Shaping an antibody against a DUF2256 protein

A lone tryptophan sits near the very end of the target, the DUF2256 domain-containing protein of Collinsella aerofaciens. It closes a helix rich in charged side chains, and only a glycine and a leucine follow it. The binder is an antibody Fv with heavy and light variable domains. All structures here are computed, and each verdict comes from a prediction of the interface, not from a measured affinity.

Target sequence: MIEKRCLYCGKKYLAKTKRSRFCSDRCRVNANREMIVVSKAPNTITVDTIAKSAVIMRGDAAFFDAAAQRGPVKYRKACRDISETVIEKLAEWGL

Starting antibody: VH: EVKLEESGGGLVQPGGSMKLSCVASRFNISNEQMNWVRQSPEKGLEWVAQISDKSLNYATHYAESVKGRFTISRDDSKSSVYLQMNNLRAEDTGIYYCTGGLRMNWGQGTLVTVSA VL: DIVMTQAAPSVPVTPGESVSISCRSSKSVKTLLGYDMLYWFLQRPGQSPQLLIYRATNRDSGVPDRFSGSGSGTAFTLRISRVEAEDVGVYYCMQKGPSRHTFGAGTKLELK

Numbering runs sequentially along each chain, not by an antibody scheme. Antibody residues are marked heavy or light, and unmarked ones, such as that tryptophan, W93, belong to the target. A script picks the swaps, and each step is compared with the template, the best design so far.

Q: What do heavy N31G and heavy S55E do to the starting design?

A: They are predicted to weaken binding, and the template stays. In CDR-H1, heavy N31 has a backbone hydrogen bond to K89, while heavy S55 in CDR-H2 rests on W93 and hydrogen bonds to it. The variant cannot be placed reliably, so its contacts are unknown. Glycine may loosen its loop, and glutamate brings negative charge toward an already acidic helix.

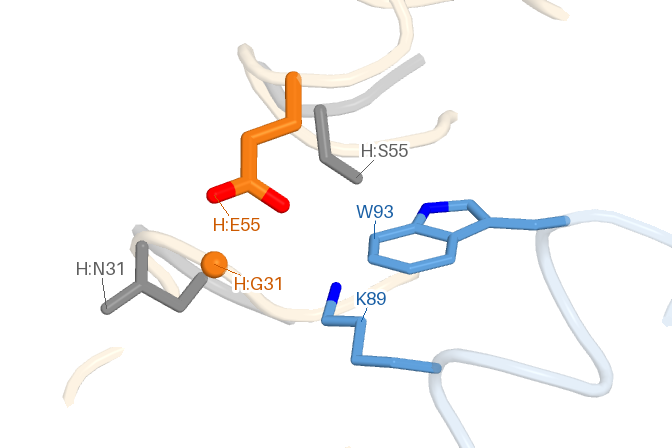
Heavy S55E and heavy N31G near K89 and W93, with the variant laid onto the earlier pose, old side chains in gray, new ones in orange and target residues in blue. Here and below, any dashes link polar atoms that lie close in one sampled model; the text counts only contacts that most of the models share.

Q: How about heavy S55F with light M37I?

A: This pair is predicted to bind worse and is dropped. Phenylalanine cannot make the side-chain hydrogen bond that serine offers W93. In CDR-L1, a branched isoleucine replaces the flexible methionine lying against A91. Either could spoil the fit, but no dependable pose shows how.

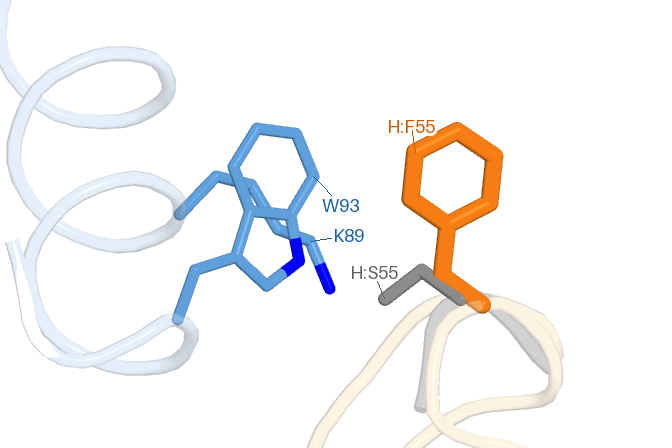
Heavy S55F near K89 and W93, with the variant laid onto the earlier pose.

Q: What happens with light L32W, light L33H and light P98L?

A: The variant is far less likely to bind, by the model, and is set aside. The two CDR-L1 leucines make a largely greasy contact, light L32 with V37, A41 and L95, and light L33 with E34, V38, L90 and L95. Light P98 in CDR-L3 only grazes the target. The new pose is uncertain, though tryptophan may be too bulky here and histidine too polar.

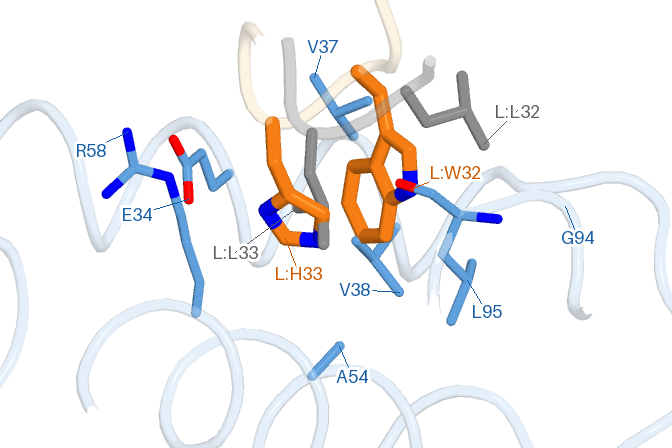
Light L33H and light L32W near V37, V38, R58 and L95, with the variant laid onto the earlier pose.

Q: And heavy D53Q with light Y35R?

A: Predicted binding weakens sharply, so neither is kept. Heavy D53 in CDR-H2 forms a salt bridge with K89, despite sitting near the like charge of E92, and light Y35 in CDR-L1 covers I87. Glutamine gives up the charge pairing, and arginine puts a charge by a hydrophobic residue. Both are plausible costs, but the model settles on no pose.

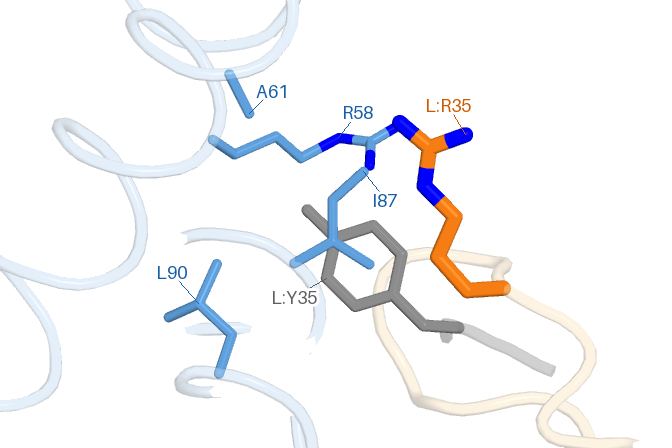
Light Y35R with target R58, A61, I87 and L90.

Q: What follows from heavy Q33F and light K96N?

A: The design is predicted to bind much worse, leaving the template unchanged. Heavy Q33 in CDR-H1 lies against E92, and light K96 in CDR-L3 forms a salt bridge with E88. Again there is no trustworthy pose. An oily ring and a short neutral amide both seem poor partners for these glutamates.

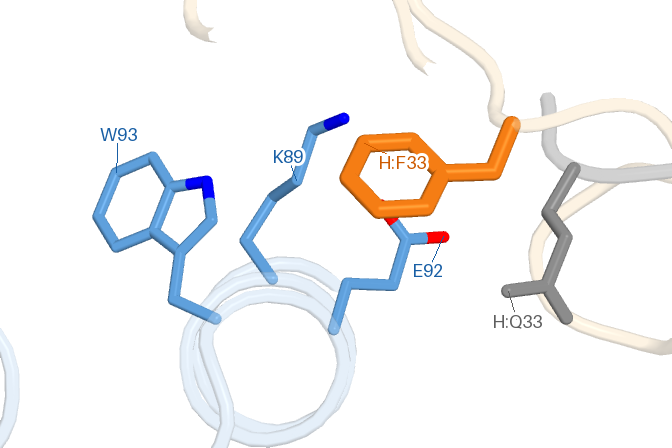
Heavy Q33F with target K89, E92 and W93.

Q: What about heavy Q33R with light L33F?

A: Together they are predicted to strengthen binding, and they enter the template. Heavy R33 still lies against E92 and now forms a salt bridge with it. Light F33 keeps the leucine's contacts with L90 and L95, including a backbone hydrogen bond to L95, but trades E34 and V38 for A54 and R58. Elsewhere, heavy S55 loses its hydrogen bond to W93. Complementary charge and a broader hydrophobic face may both contribute.

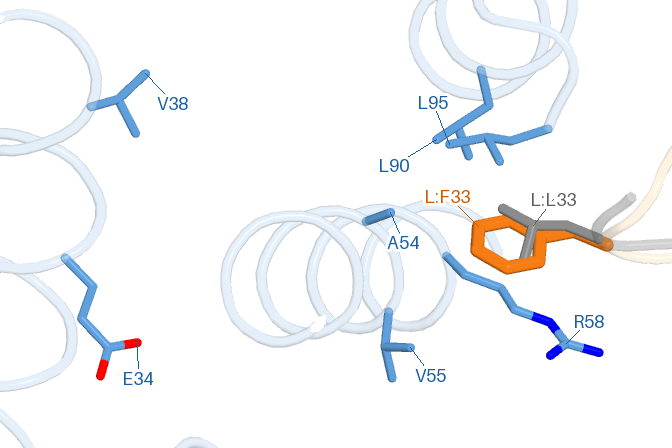
Light L33F among target E34, V38, A54, R58, L90 and L95.

Q: How does the design respond to heavy E32Q and light L32K?

A: It is more likely to bind, by the model, and both swaps carry forward. Heavy position 32 in CDR-H1 makes no lasting contact before or after. Light K32 retains the leucine's contact with L95 and also reaches V37, as lysine's long hydrocarbon stem allows. These shifts explain little. Both swaps make the antibody more positive, which may suit the acidic helix.

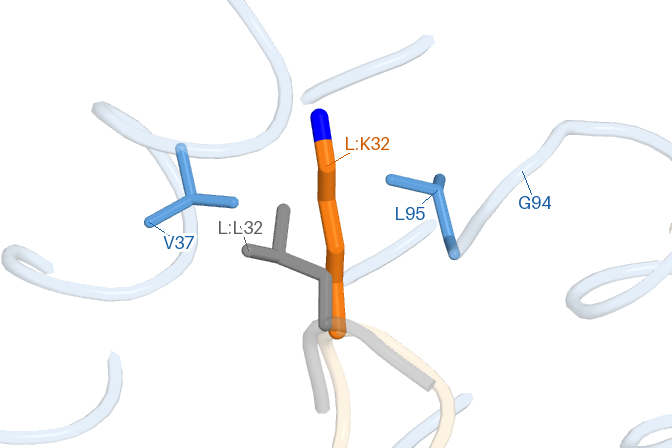
Light L32K near V37, G94 and L95, with the old binder laid onto the new pose.

Q: What is the effect of heavy N31L and light F33L?

A: They are predicted to weaken binding and are discarded. Heavy N31 has no stable contact in this template, and leucine only brushes K89. Light F33, here touching E34, V38 and A54 as well as R58, L90 and L95, keeps only the latter group as leucine. The smaller side chain may fill the space less well, although the heavy swap could share the blame.

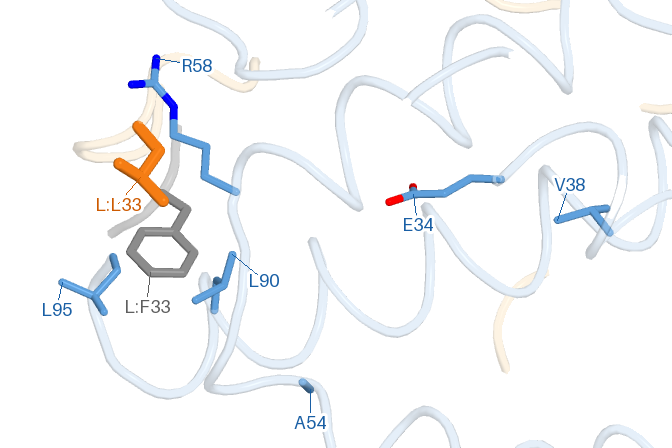
Light F33L among target E34, V38, A54, R58, L90 and L95.

Q: Where do heavy R33V and light N58S lead?

A: They lead to a design predicted to bind far worse, and the template holds. Heavy R33 now makes its salt bridge with E88, whereas valine merely touches E92. In CDR-L2, light N58 hydrogen bonds to Q69, a link the shorter serine does not keep. Light Y54 loses its bond to Q69 too. Polar contacts thus disappear on both chains, which probably accounts for the drop.

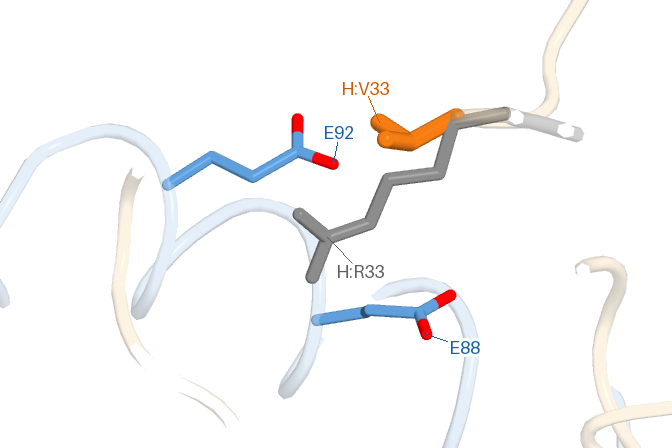
Heavy R33V beside target E88 and E92.

Q: What comes of heavy L56P, light D60N and light P98E?

A: This variant is less likely to bind, by the model, and is not adopted. In CDR-H2, proline rests on E92 as leucine does. Light E98 gives up a faint touch on A91 and E92. The clearest loss is in CDR-L2, where neutral light N60 cannot keep the aspartate's salt bridge with R80. That is a likely cause, though it is not tested alone.

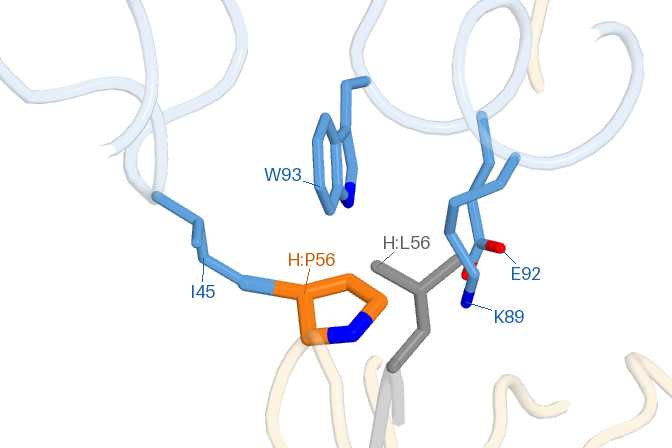
Heavy L56P with target I45, K89, E92 and W93.

Q: What if heavy R33Q and light F33L restore the starting residues at both positions?

A: A large weakening is predicted, so the arginine and phenylalanine stay. Heavy Q33 touches E92 but loses the salt bridge with E88. Light L33 again lets go of E34, V38 and A54, although it picks up Y8. The drop exceeds that of the earlier step containing light F33L, which hints that the arginine matters in its own right.

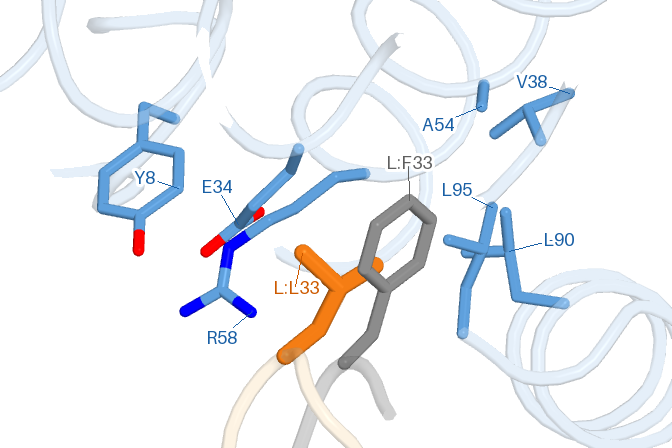
Light F33L with target Y8, E34, V38, A54, R58, L90 and L95.

Q: How do heavy L56P, heavy L102P and light P98E fare?

A: The trio is predicted to bind better and becomes the template. Heavy P56 stays on E92, and light E98 has no lasting contact. In CDR-H3, heavy P102 touches only D81, where leucine also covers E84 and T85. Nearby, however, heavy Q32 gains a hydrogen bond to T85, heavy S52 gains one to E92, and heavy R33 settles against E88. A compact, rigid proline may let the heavy loops seat better. Since the other two swaps also appear in the weaker variant with light D60N, the difference lies in adding heavy P102, keeping light D60, or both.

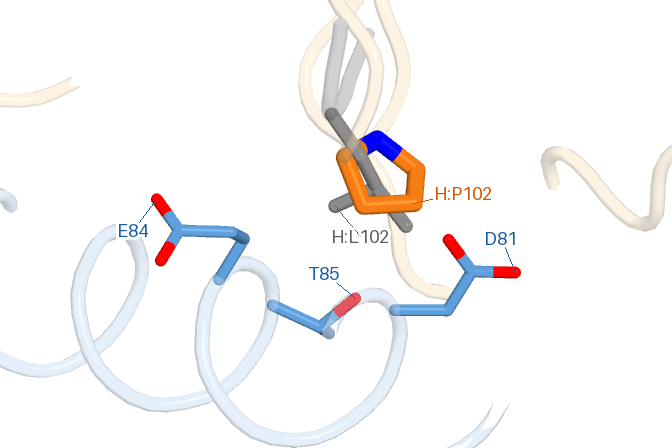
Heavy L102P beside target D81, E84 and T85.

Q: What about light Y54V with light S61G?

A: They are predicted to weaken binding, and neither is retained. Light Y54, a framework residue, hydrogen bonds to Q69 and lies across R80 and E84. Valine has neither the hydroxyl nor the reach, and only skims E84. Light S61 in CDR-L2 has just a glancing contact with K77 and R80, which glycine loses. The salt bridge from light D60 to R80 also goes, suggesting that the tyrosine helps organize this patch.

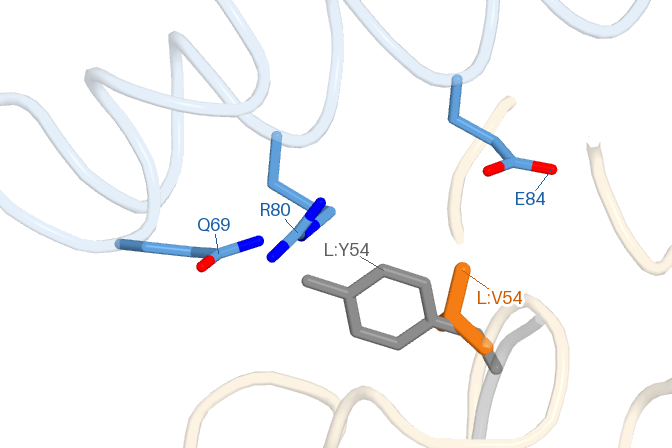
Light Y54V near target Q69, R80 and E84.

Q: What do heavy K54A, light D60N and light H101N do?

A: The model makes this design less likely to bind, so the template stands. Heavy position 54 in CDR-H2 and light position 101 in CDR-L3 have no persistent contact in either form. Light N60 again loses the salt bridge with R80. Light Y54 switches its hydrogen bond from Q69 to R80, and light R55 loses a salt bridge with D65. Both variants with light D60N are predicted to be weaker, which supports a role for its charge without isolating it.

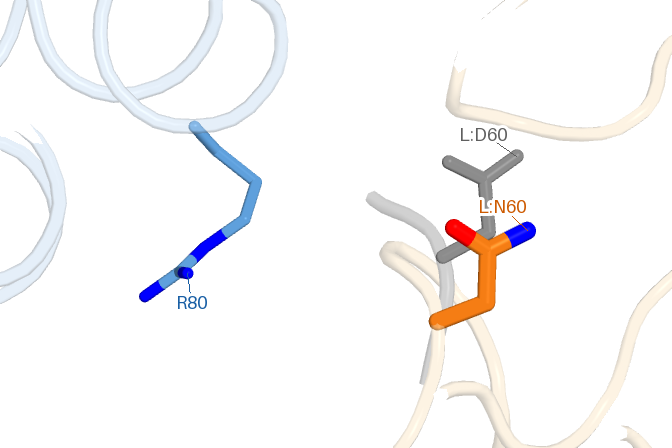
Light D60N beside target R80.

Q: And heavy R33Q, heavy P102L and light M37F?

A: They are predicted to weaken binding greatly and are left out. Heavy Q33 loses the arginine's hold on E88 and E92. Heavy L102 regains E84 and T85, and light F37 extends from I87 to E88 and A91. Yet the hydrogen bonds from heavy Q32, heavy S52 and heavy S55 vanish. Extra packing apparently does not make up for the lost polar network.

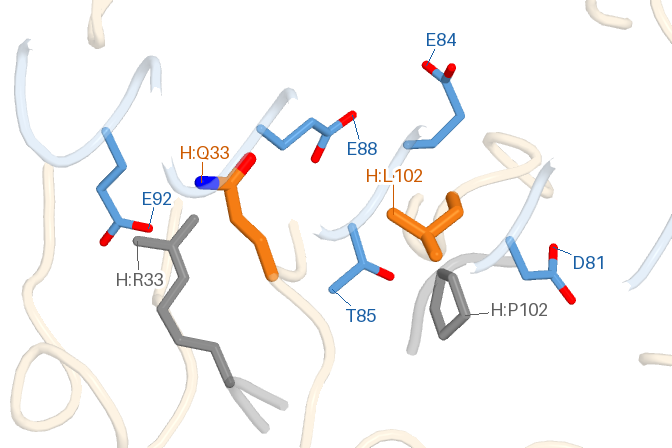
Heavy P102L and heavy R33Q with target D81, E84, T85, E88 and E92.

The best design overall carries heavy E32Q, Q33R, L56P and L102P, together with light L32K, L33F and P98E. It is predicted to bind far better than the start, and its interface is modelled with confidence.

Final antibody: VH: EVKLEESGGGLVQPGGSMKLSCVASRFNISNQRMNWVRQSPEKGLEWVAQISDKSPNYATHYAESVKGRFTISRDDSKSSVYLQMNNLRAEDTGIYYCTGGPRMNWGQGTLVTVSA VL: DIVMTQAAPSVPVTPGESVSISCRSSKSVKTKFGYDMLYWFLQRPGQSPQLLIYRATNRDSGVPDRFSGSGSGTAFTLRISRVEAEDVGVYYCMQKGESRHTFGAGTKLELK

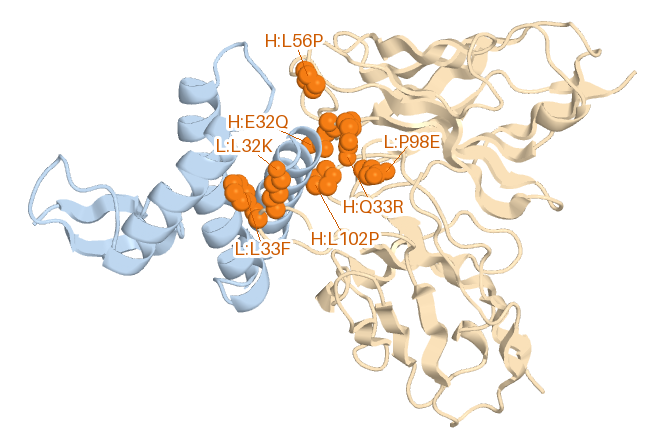
The whole final complex, with the target in pale blue, the binder in pale orange and side chains that differ from the start as orange spheres.

What this target wants, as the predictions have it, is matched charge along its last helix and hydrophobic cover at the tip. They favor arginine at heavy 33 against E88 and E92, supported by light K96 at E88, heavy R103 at D81, and light R55 at D65 and E84. The basic residues call for aspartates, with heavy D53 facing K89 and light D60 facing R80.

Around R58, L90 and L95, the predictions favor phenylalanine at light 33, while light Y35 and light M37 cover I87. Light Y54 and light N58 supply hydrogen bonds to Q69. A compact proline at heavy 102 goes with hydrogen bonds from heavy Q32 to T85 and from heavy S52 to E92.

The modelled results argue against removing the charge at heavy 33 or light 60, shrinking light F33 or light Y54, and adding bulk at the expense of polar contacts. Because every step combines swaps, these preferences are inferences from the pattern as a whole.